# Mutating a nanobody against a RelE/ParE family toxin

The target is a type II toxin-antitoxin system RelE/ParE family toxin from Bacillaceae.

Target sequence: MHYASEDHSRILLSEEFCVSPQKDKRLGRDEDLLERIASSLDSLDDFGTDKNYYPAGNLEPKGDGWWCLRIRHKNNYWRILFRKVDLKNYGIINIFLKKENKISKRDWDTAKRIAKREGWL

Starting nanobody, numbered sequentially along the chain: EVQLVESGGGTVQPGGSLRLSCEVSGTKSSLYIMGWDRQAPGKQRELVATITSRGRTKYADSVKGRFAISRDKDKNTVYLEMNNLKPEDTAVYYCDVRPRYPLLGDGDTSWGQGTQVTVSS

Modelled complex:
């Protein structure tokens, strides 16, 4: 199940992304982090995948149509995985905390399951 | 915590105009969608208008073209301009705020105490 973002014209949100603040207190209790997340989606809505509008490392292609937004906050890096789902729209698949350079196999498997369910592959 | 103070209600004749205001405190305006609901005696509460942090607006069909919602980000205030008022617009009008993230459910919605609008023929 996914939803159109009320505050954006080209952002679709997975249910997993939408409920993440309720399921992860590190997100739900941190208004500054939530503001940074919202700002990153605002940028994606406004500028798409044009790297010129992003700080270095904050927008990365991951191959096979996958993209990653990085949000740096309090010495942590949060990752948002997304895909271009048609000519206009981006599908936001999930968000997770990443402490290593590579996205884990488990996080990739979760993201691919969500994307397949929503028809965003 | 989040506090909402409505003002601007009153009694007007059909065809008249009123401007409702709602001051919001205790939260970051960039994180919230703001709106107005109304409840007439013996009726269910209904959505009137919403405005997102990015300025996107939506209206109930019954008020479209007659009402205009706007917000002042510097004052954290939302307004409802009501024109060409009709007896069926008589209701208590409530200001509300809800998080733009997450976008599911109304569990985090905060409500004002309401302001009475009466359109008497």
């Amino acid at each position: 199940m996914h939803y159109a973002s009320e505050d954006h014209s080209r952002i679709l949100l997975s249910e997993e992304f939408c409920v993440s603040p309720q399921k992860d207190k590190r997100l739900g209790r941190d208004e500054d982090l939530l503001e940074r997340i919202a700002s990153s989606l605002d940028s994606l809505d406004d500028f798409g995948t044009d790297k010129n509008y992003y700080p270095a490392g904050n927008l990365e292609p991951k191959g096979d149509g996958w993209w990653c937004l990085r949000i740096r906050h309090k010495n942590n890096y949060w990752r948002i995985l997304f895909r271009k789902v048609d000519l206009k729209n981006y599908g936001i698949i999930n968000i997770f905390l990443k402490k290593e350079n590579k996205i884990s196999k488990r996080d990739w498997d979760t993201a691919k399951r969500i994307a397949k369910r929503e028809g965003w592959l | 915590e989040v506090q909402l103070v409505e003002s601007g209600g009153g009694t007007v004749q059909p065809g008249g105009s009123l401007r409702l205001s709602c001051e919001v405190s205790g939260t970051k305006s960039s994180l919230y969608i703001m709106g107005w609901d109304r409840q007439a005696p013996g009726k269910q509460r209904e959505l009137v208008a919403t405005i997102t942090s990015r300025g996107r607006t939506k209206y109930a069909d019954s008020v479209k073209g007659r009402f205009a919602i706007s917000r002042d980000k510097d004052k954290n205030t939302v307004y409802l301009e009501m024109n060409n008022l009709k007896p069926e617009d008589t209701a208590v009008y409530y200001c509300d705020v809800r998080p733009r993230y997450p976008l599911l459910g109304d569990g985090d919605t905060s409500w004002g105490q309401g302001t009475q609008v009466t359109v008497s023929s």

Every structure and every effect on binding described here comes from computation, with no experimental measurement behind it.

## Design 1: Lys58Leu and Leu104Tyr

In the starting nanobody, Lys58 in CDR2 only grazes target Glu6, while Leu104 in CDR3 rests against target Cys18. Changing them to leucine and tyrosine, respectively, is predicted to be neutral, so the starting sequence remains the current lead.

Leu58 has no stable partner, and Tyr104 trades the Cys18 contact for a backbone hydrogen bond to target Gln22. Either both mutations matter little or their effects cancel.

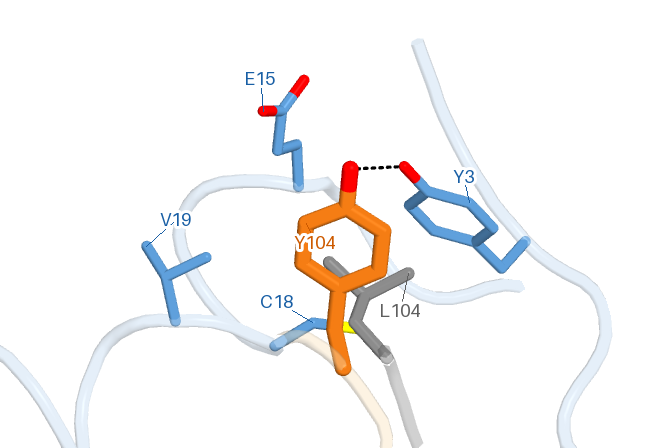
Leu104Tyr beside target Tyr3, Glu15, Cys18 and Val19, with the old side chain in gray, the new one in orange and target residues in blue. Here and below, any dashes link polar atoms that lie close in one sampled model; the text counts only contacts that most of the models share.

## Design 2: Arg56Tyr

Arg56 in CDR2 lies along a target loop, touching Asp7, His8 and Ser9 and hydrogen bonding to the Glu6 backbone. With tyrosine in its place, predicted affinity hardly moves, and the mutation is not kept.

The ring still covers target Asp7 and His8, but the hydrogen bond and the Ser9 contact disappear. Simple packing may account for much of what this position contributes.

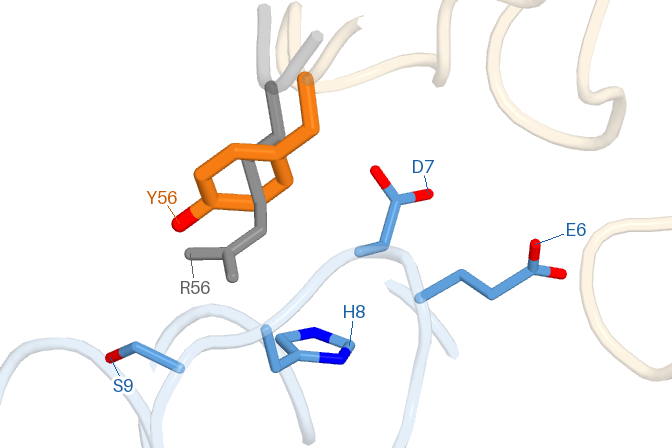
Arg56Tyr next to target Glu6, Asp7, His8 and Ser9.

## Design 3: Arg54Phe

Arg54 in CDR2 forms salt bridges with target Asp42, Asp45 and Asp46, hydrogen bonds with Asp7 and touches His8. Substituting phenylalanine is predicted to weaken binding, so arginine stays.

The variant cannot be placed reliably on the target, which leaves its contacts unknown. A likely cause of the decline is that an uncharged ring cannot pair with a cluster of carboxylates.

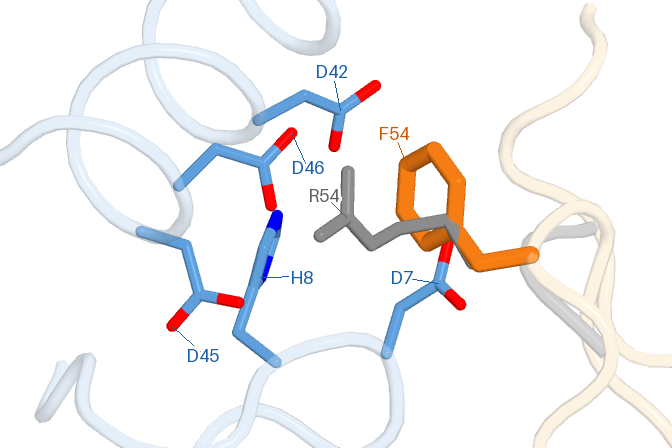
Arg54Phe, superimposed on the earlier design's pose, with target Asp7, His8, Asp42, Asp45 and Asp46.

## Design 4: Leu31Ile and Leu103Phe

Leu31 in CDR1 sits against Glu31, Leu34 and Glu35 of a target helix, whereas Leu103 in CDR3 has no consistent contact. Isoleucine at 31 together with phenylalanine at 103 is predicted to be harmless but no improvement, and neither is carried forward.

Ile31 keeps the same neighbors, as suits a swap between similar hydrophobic residues. Phe103 reaches target Phe17 and Cys18, so added contact alone does not guarantee higher predicted affinity.

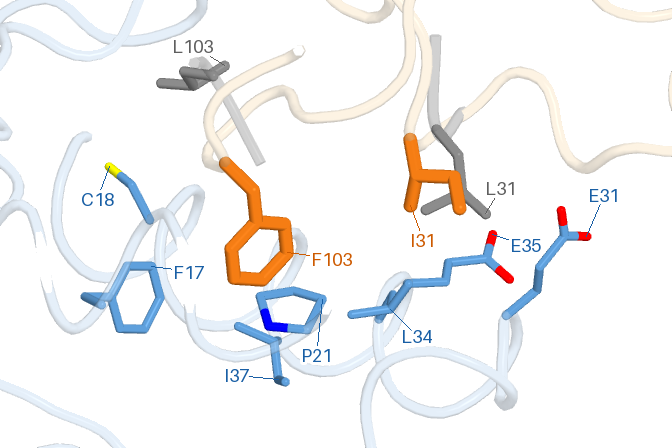
Leu103Phe and Leu31Ile among target Phe17, Cys18, Pro21, Glu31, Leu34, Glu35 and Ile37.

## Design 5: Leu104Phe and Asp106Ser

In CDR3, phenylalanine replaces Leu104, which touches target Cys18, and serine replaces Asp106, which has no stable partner. Predicted affinity increases, and this double mutant becomes the current lead.

Phe104 nestles against target Phe17, Cys18, Pro21 and Leu34. Nearby, binder Pro102 now meets target Tyr3, and binder Leu103 gains a backbone hydrogen bond to target Gln22. The ring plausibly fills this hydrophobic patch better than leucine, and without the hydroxyl that may have kept tyrosine out in Design 1. Ser106 makes no lasting contact, but removing a negative charge near an acidic target could also help, so the credit belongs to the pair.

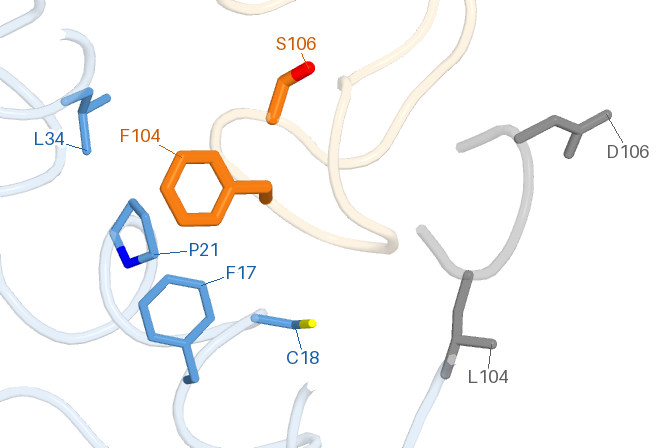
Leu104Phe and Asp106Ser, with the old binder overlaid on the new pose, near target Phe17, Cys18, Pro21 and Leu34.

## Design 6: Ser53Ala

In the current lead, Ser53 of CDR2 hydrogen bonds to target Asp7 through its backbone. Trimming it to alanine is predicted to be beneficial, and the mutation is kept.

Ala53 makes the same bond, so the contacts do not explain the gain. The serine side chain lost its own bond to target Asp7 in Design 5, and shedding an unpaired hydroxyl may be favorable.

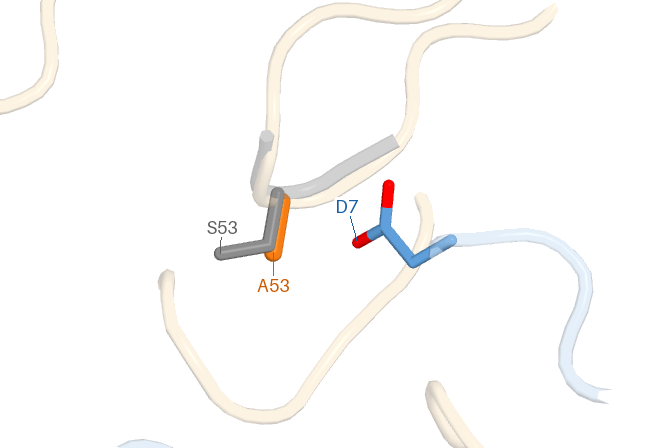
Ser53Ala alongside target Asp7.

## Design 7: Phe104Val

Binder Phe104 covers target Phe17, Cys18, Pro21 and Leu34, and its backbone hydrogen bonds to that of Cys18. Valine here is predicted to be deleterious, and the current lead retains phenylalanine.

Val104 holds no steady contact, and its neighbors Tyr101, Pro102 and Leu103 lose their packing against target His8, Tyr3 and Val19, respectively. Valine is hydrophobic but probably too short to reach the patch, and the wider losses suggest that Phe104 helps seat the surrounding loop.

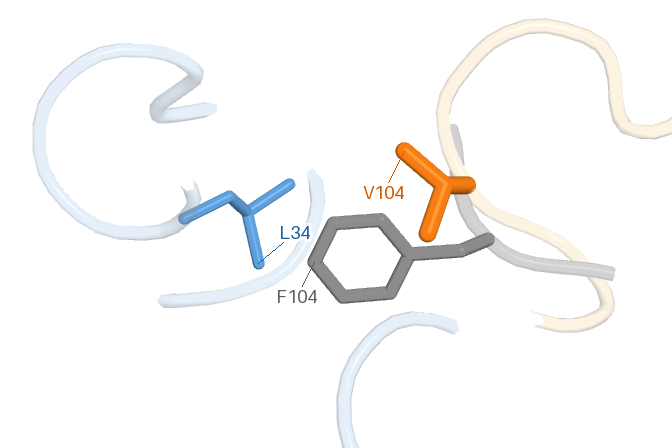
Phe104Val near target Leu34, with the old binder overlaid on the new pose.

## Design 8: Gly107Lys

Gly107 in CDR3 only brushes target Gln22. Introducing lysine leaves predicted affinity about where it was, so glycine stays.

Lys107 finds no stable partner and may simply face solvent. A positive charge appears to offer little unless it is placed to meet the target's acidic groups.

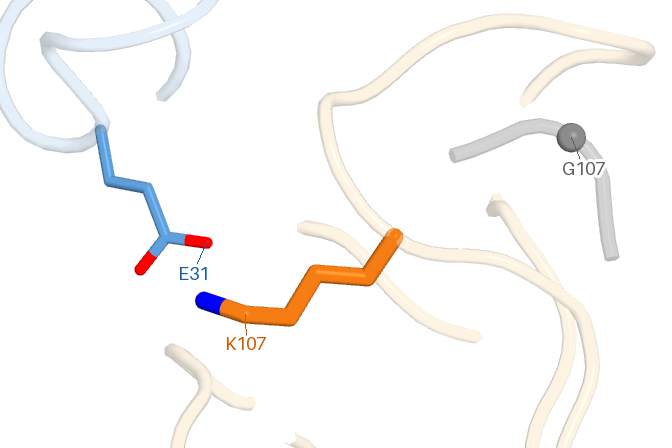
Gly107Lys and target Glu31, with the old binder superimposed on the new pose.

## Design 9: Tyr101Trp

Tyr101 in CDR3 leans on target His8, Leu13 and Leu41. Enlarging it to tryptophan is predicted to be neutral, and the current lead is unchanged.

Trp101 keeps those partners, extends to target Ser5, Phe17 and Ala38, and hydrogen bonds to Ser5. Why this brings no gain is unclear from the contacts, though accommodating the larger ring may carry a cost.

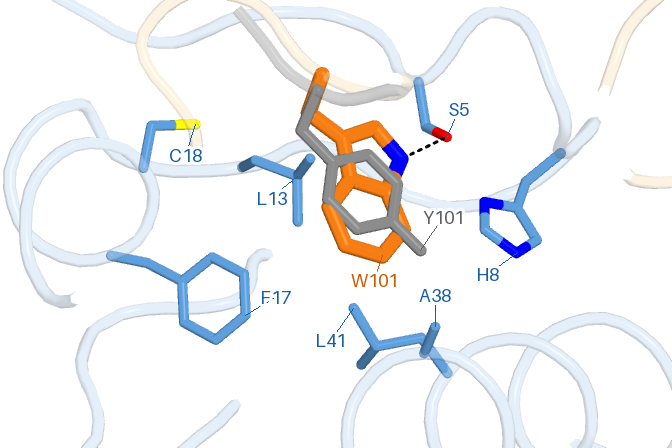
Tyr101Trp amid target Ser5, His8, Leu13, Phe17, Cys18, Ala38 and Leu41.

## Design 10: Tyr101Trp and Phe104Arg

Tryptophan again replaces Tyr101, which touches target His8, Leu13 and Leu41, while arginine replaces Phe104 on the patch around target Phe17 and Cys18. Predicted affinity decreases, and both mutations are dropped.

Arg104 leaves the patch, hydrogen bonding to target Tyr3 and forming a salt bridge with Glu15. Trp101 now touches only target Phe17, and binder Leu103 loses target Val19 and Gln22. Since Tyr101Trp alone is predicted to be harmless, arginine is the likely cause: its new polar contacts seem a poor substitute for a hydrophobic anchor.

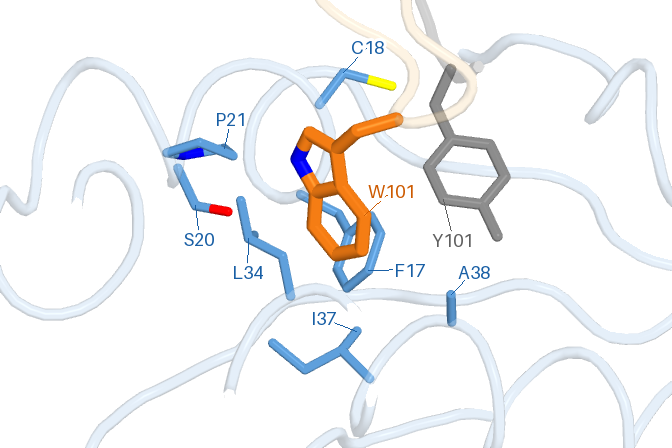
Tyr101Trp with target Phe17, Cys18, Ser20, Pro21, Leu34, Ile37 and Ala38.

## Design 11: Leu103Lys

Binder Leu103 lies against target Val19 and makes a backbone hydrogen bond to target Gln22. Lysine at this position is predicted to strengthen binding, and it joins the current lead.

Lys103 preserves both interactions and adds no salt bridge, so the contacts give no direct explanation. Its hydrocarbon stem may supply the packing while its polar tip suits a partly exposed site better than leucine does.

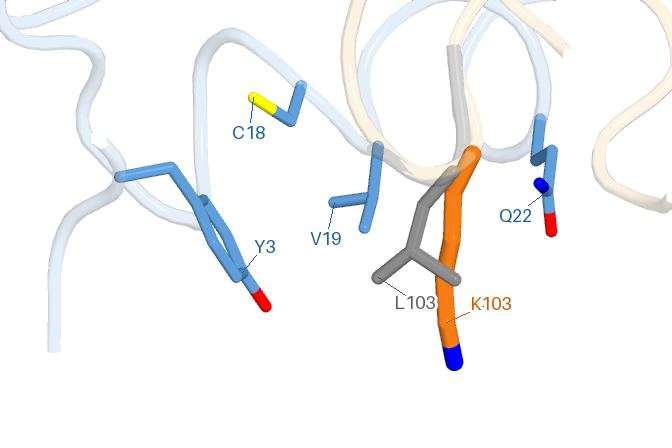
Leu103Lys beside target Tyr3, Cys18, Val19 and Gln22.

## Design 12: Lys103His

The new Lys103, in contact with target Val19 and Gln22, is exchanged for histidine. Predicted affinity is essentially unchanged, and lysine stays.

His103 makes the same contacts, while binder Thr52 picks up target Glu6. Because histidine is usually uncharged near neutral pH, polarity may matter more here than a full positive charge.

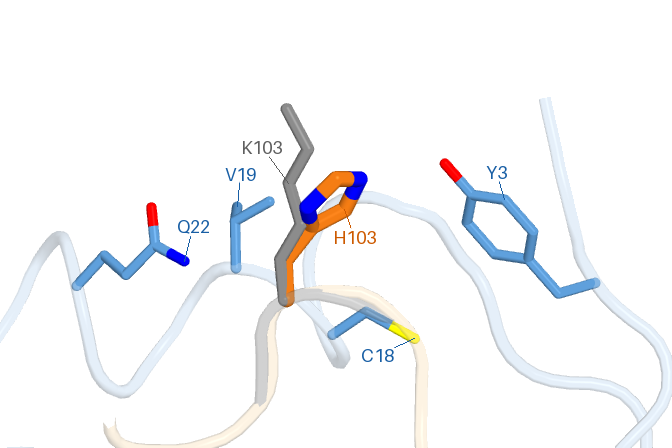
Lys103His with target Tyr3, Cys18, Val19 and Gln22.

## Design 13: Arg54Thr

Binder Arg54 still pairs with target Asp42, Asp45 and Asp46, and its backbone bonds to target Asp7. The change to threonine is predicted to be harmful and is not adopted.

Thr54 keeps the backbone bond and adds a side-chain hydrogen bond to target Asp7, but the salt bridges vanish. Together with Design 3, this suggests that the site calls for arginine's reach and charge, which neither an aromatic nor a small polar residue supplies.

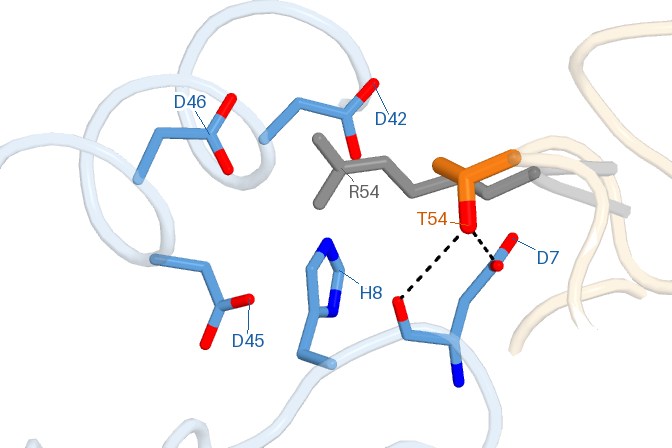
Arg54Thr near target Asp7, His8, Asp42, Asp45 and Asp46.

## Design 14: Thr27Phe

Thr27 in CDR1 hydrogen bonds to target Glu31. Replacing it with phenylalanine is predicted to be neutral, leaving the current lead as it is.

Phe27 has no persistent contact with the target. The lost bond is probably worth little, as is common for hydrogen bonds that compete with water.

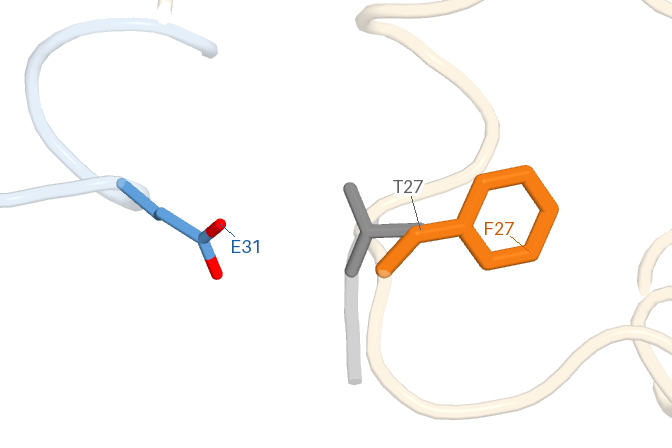
Thr27Phe and target Glu31.

## Design 15: Arg98Ile

Arg98 in CDR3 forms a salt bridge with target Glu6. When isoleucine takes its place, predicted affinity decreases, so arginine is retained.

Ile98 makes no stable contact, and binder Arg56 loses its hold on target Asp7 and His8. New packing by binder Thr52 on target Glu6 and binder Tyr101 on target Ser5 does not compensate. The salt bridge may help align this target loop with CDR2 as well as attracting it directly.

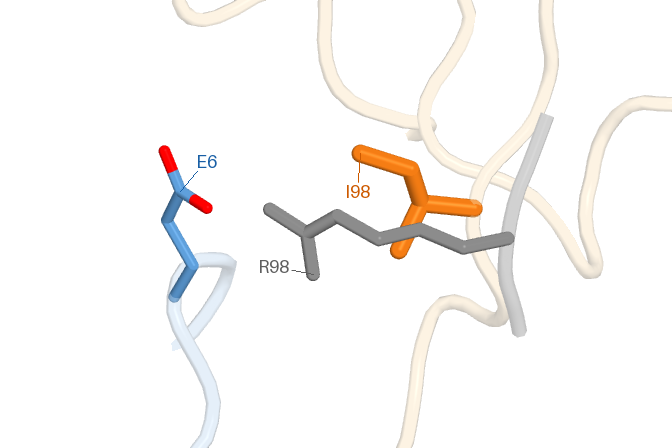
Arg98Ile beside target Glu6.

## The final design

The best design overall is Design 11, which carries Ser53Ala, Leu103Lys, Leu104Phe and Asp106Ser. Its predicted affinity is far higher than that of the starting nanobody, and its interface is modelled with confidence.

Final sequence: EVQLVESGGGTVQPGGSLRLSCEVSGTKSSLYIMGWDRQAPGKQRELVATITARGRTKYADSVKGRFAISRDKDKNTVYLEMNNLKPEDTAVYYCDVRPRYPKFGSGDTSWGQGTQVTVSS

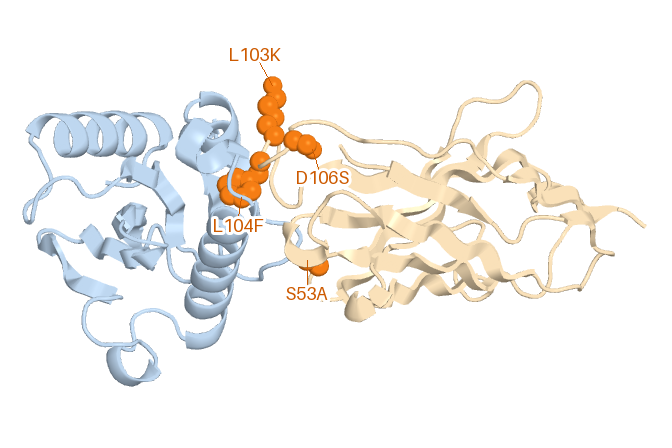
The final complex, with the target in pale blue, the binder in pale orange and side chains that differ from the start as orange spheres.

## What this target wants from a binder

The predictions favor long, positively charged side chains placed directly against the target's acidic groups. Binder Arg54 serves target Asp42, Asp45 and Asp46, and binder Arg98 serves target Glu6. Binder Lys28 and Arg100 also form salt bridges, although no mutation tests their importance.

They also favor phenylalanine at binder position 104, seated on target Phe17, Cys18, Pro21 and Leu34, with either tyrosine or tryptophan nearby at 101. Alanine is preferred to serine at 53, and lysine or histidine suits 103. Serine at 106 accompanies a gain but is never tested alone.

The changes to avoid, by these predictions, are removing the charge at binder positions 54 or 98 and putting a small or charged residue at 104. Positions 27, 56 and 107 tolerate the substitutions tried, while extra bulk or charge does not by itself raise predicted affinity.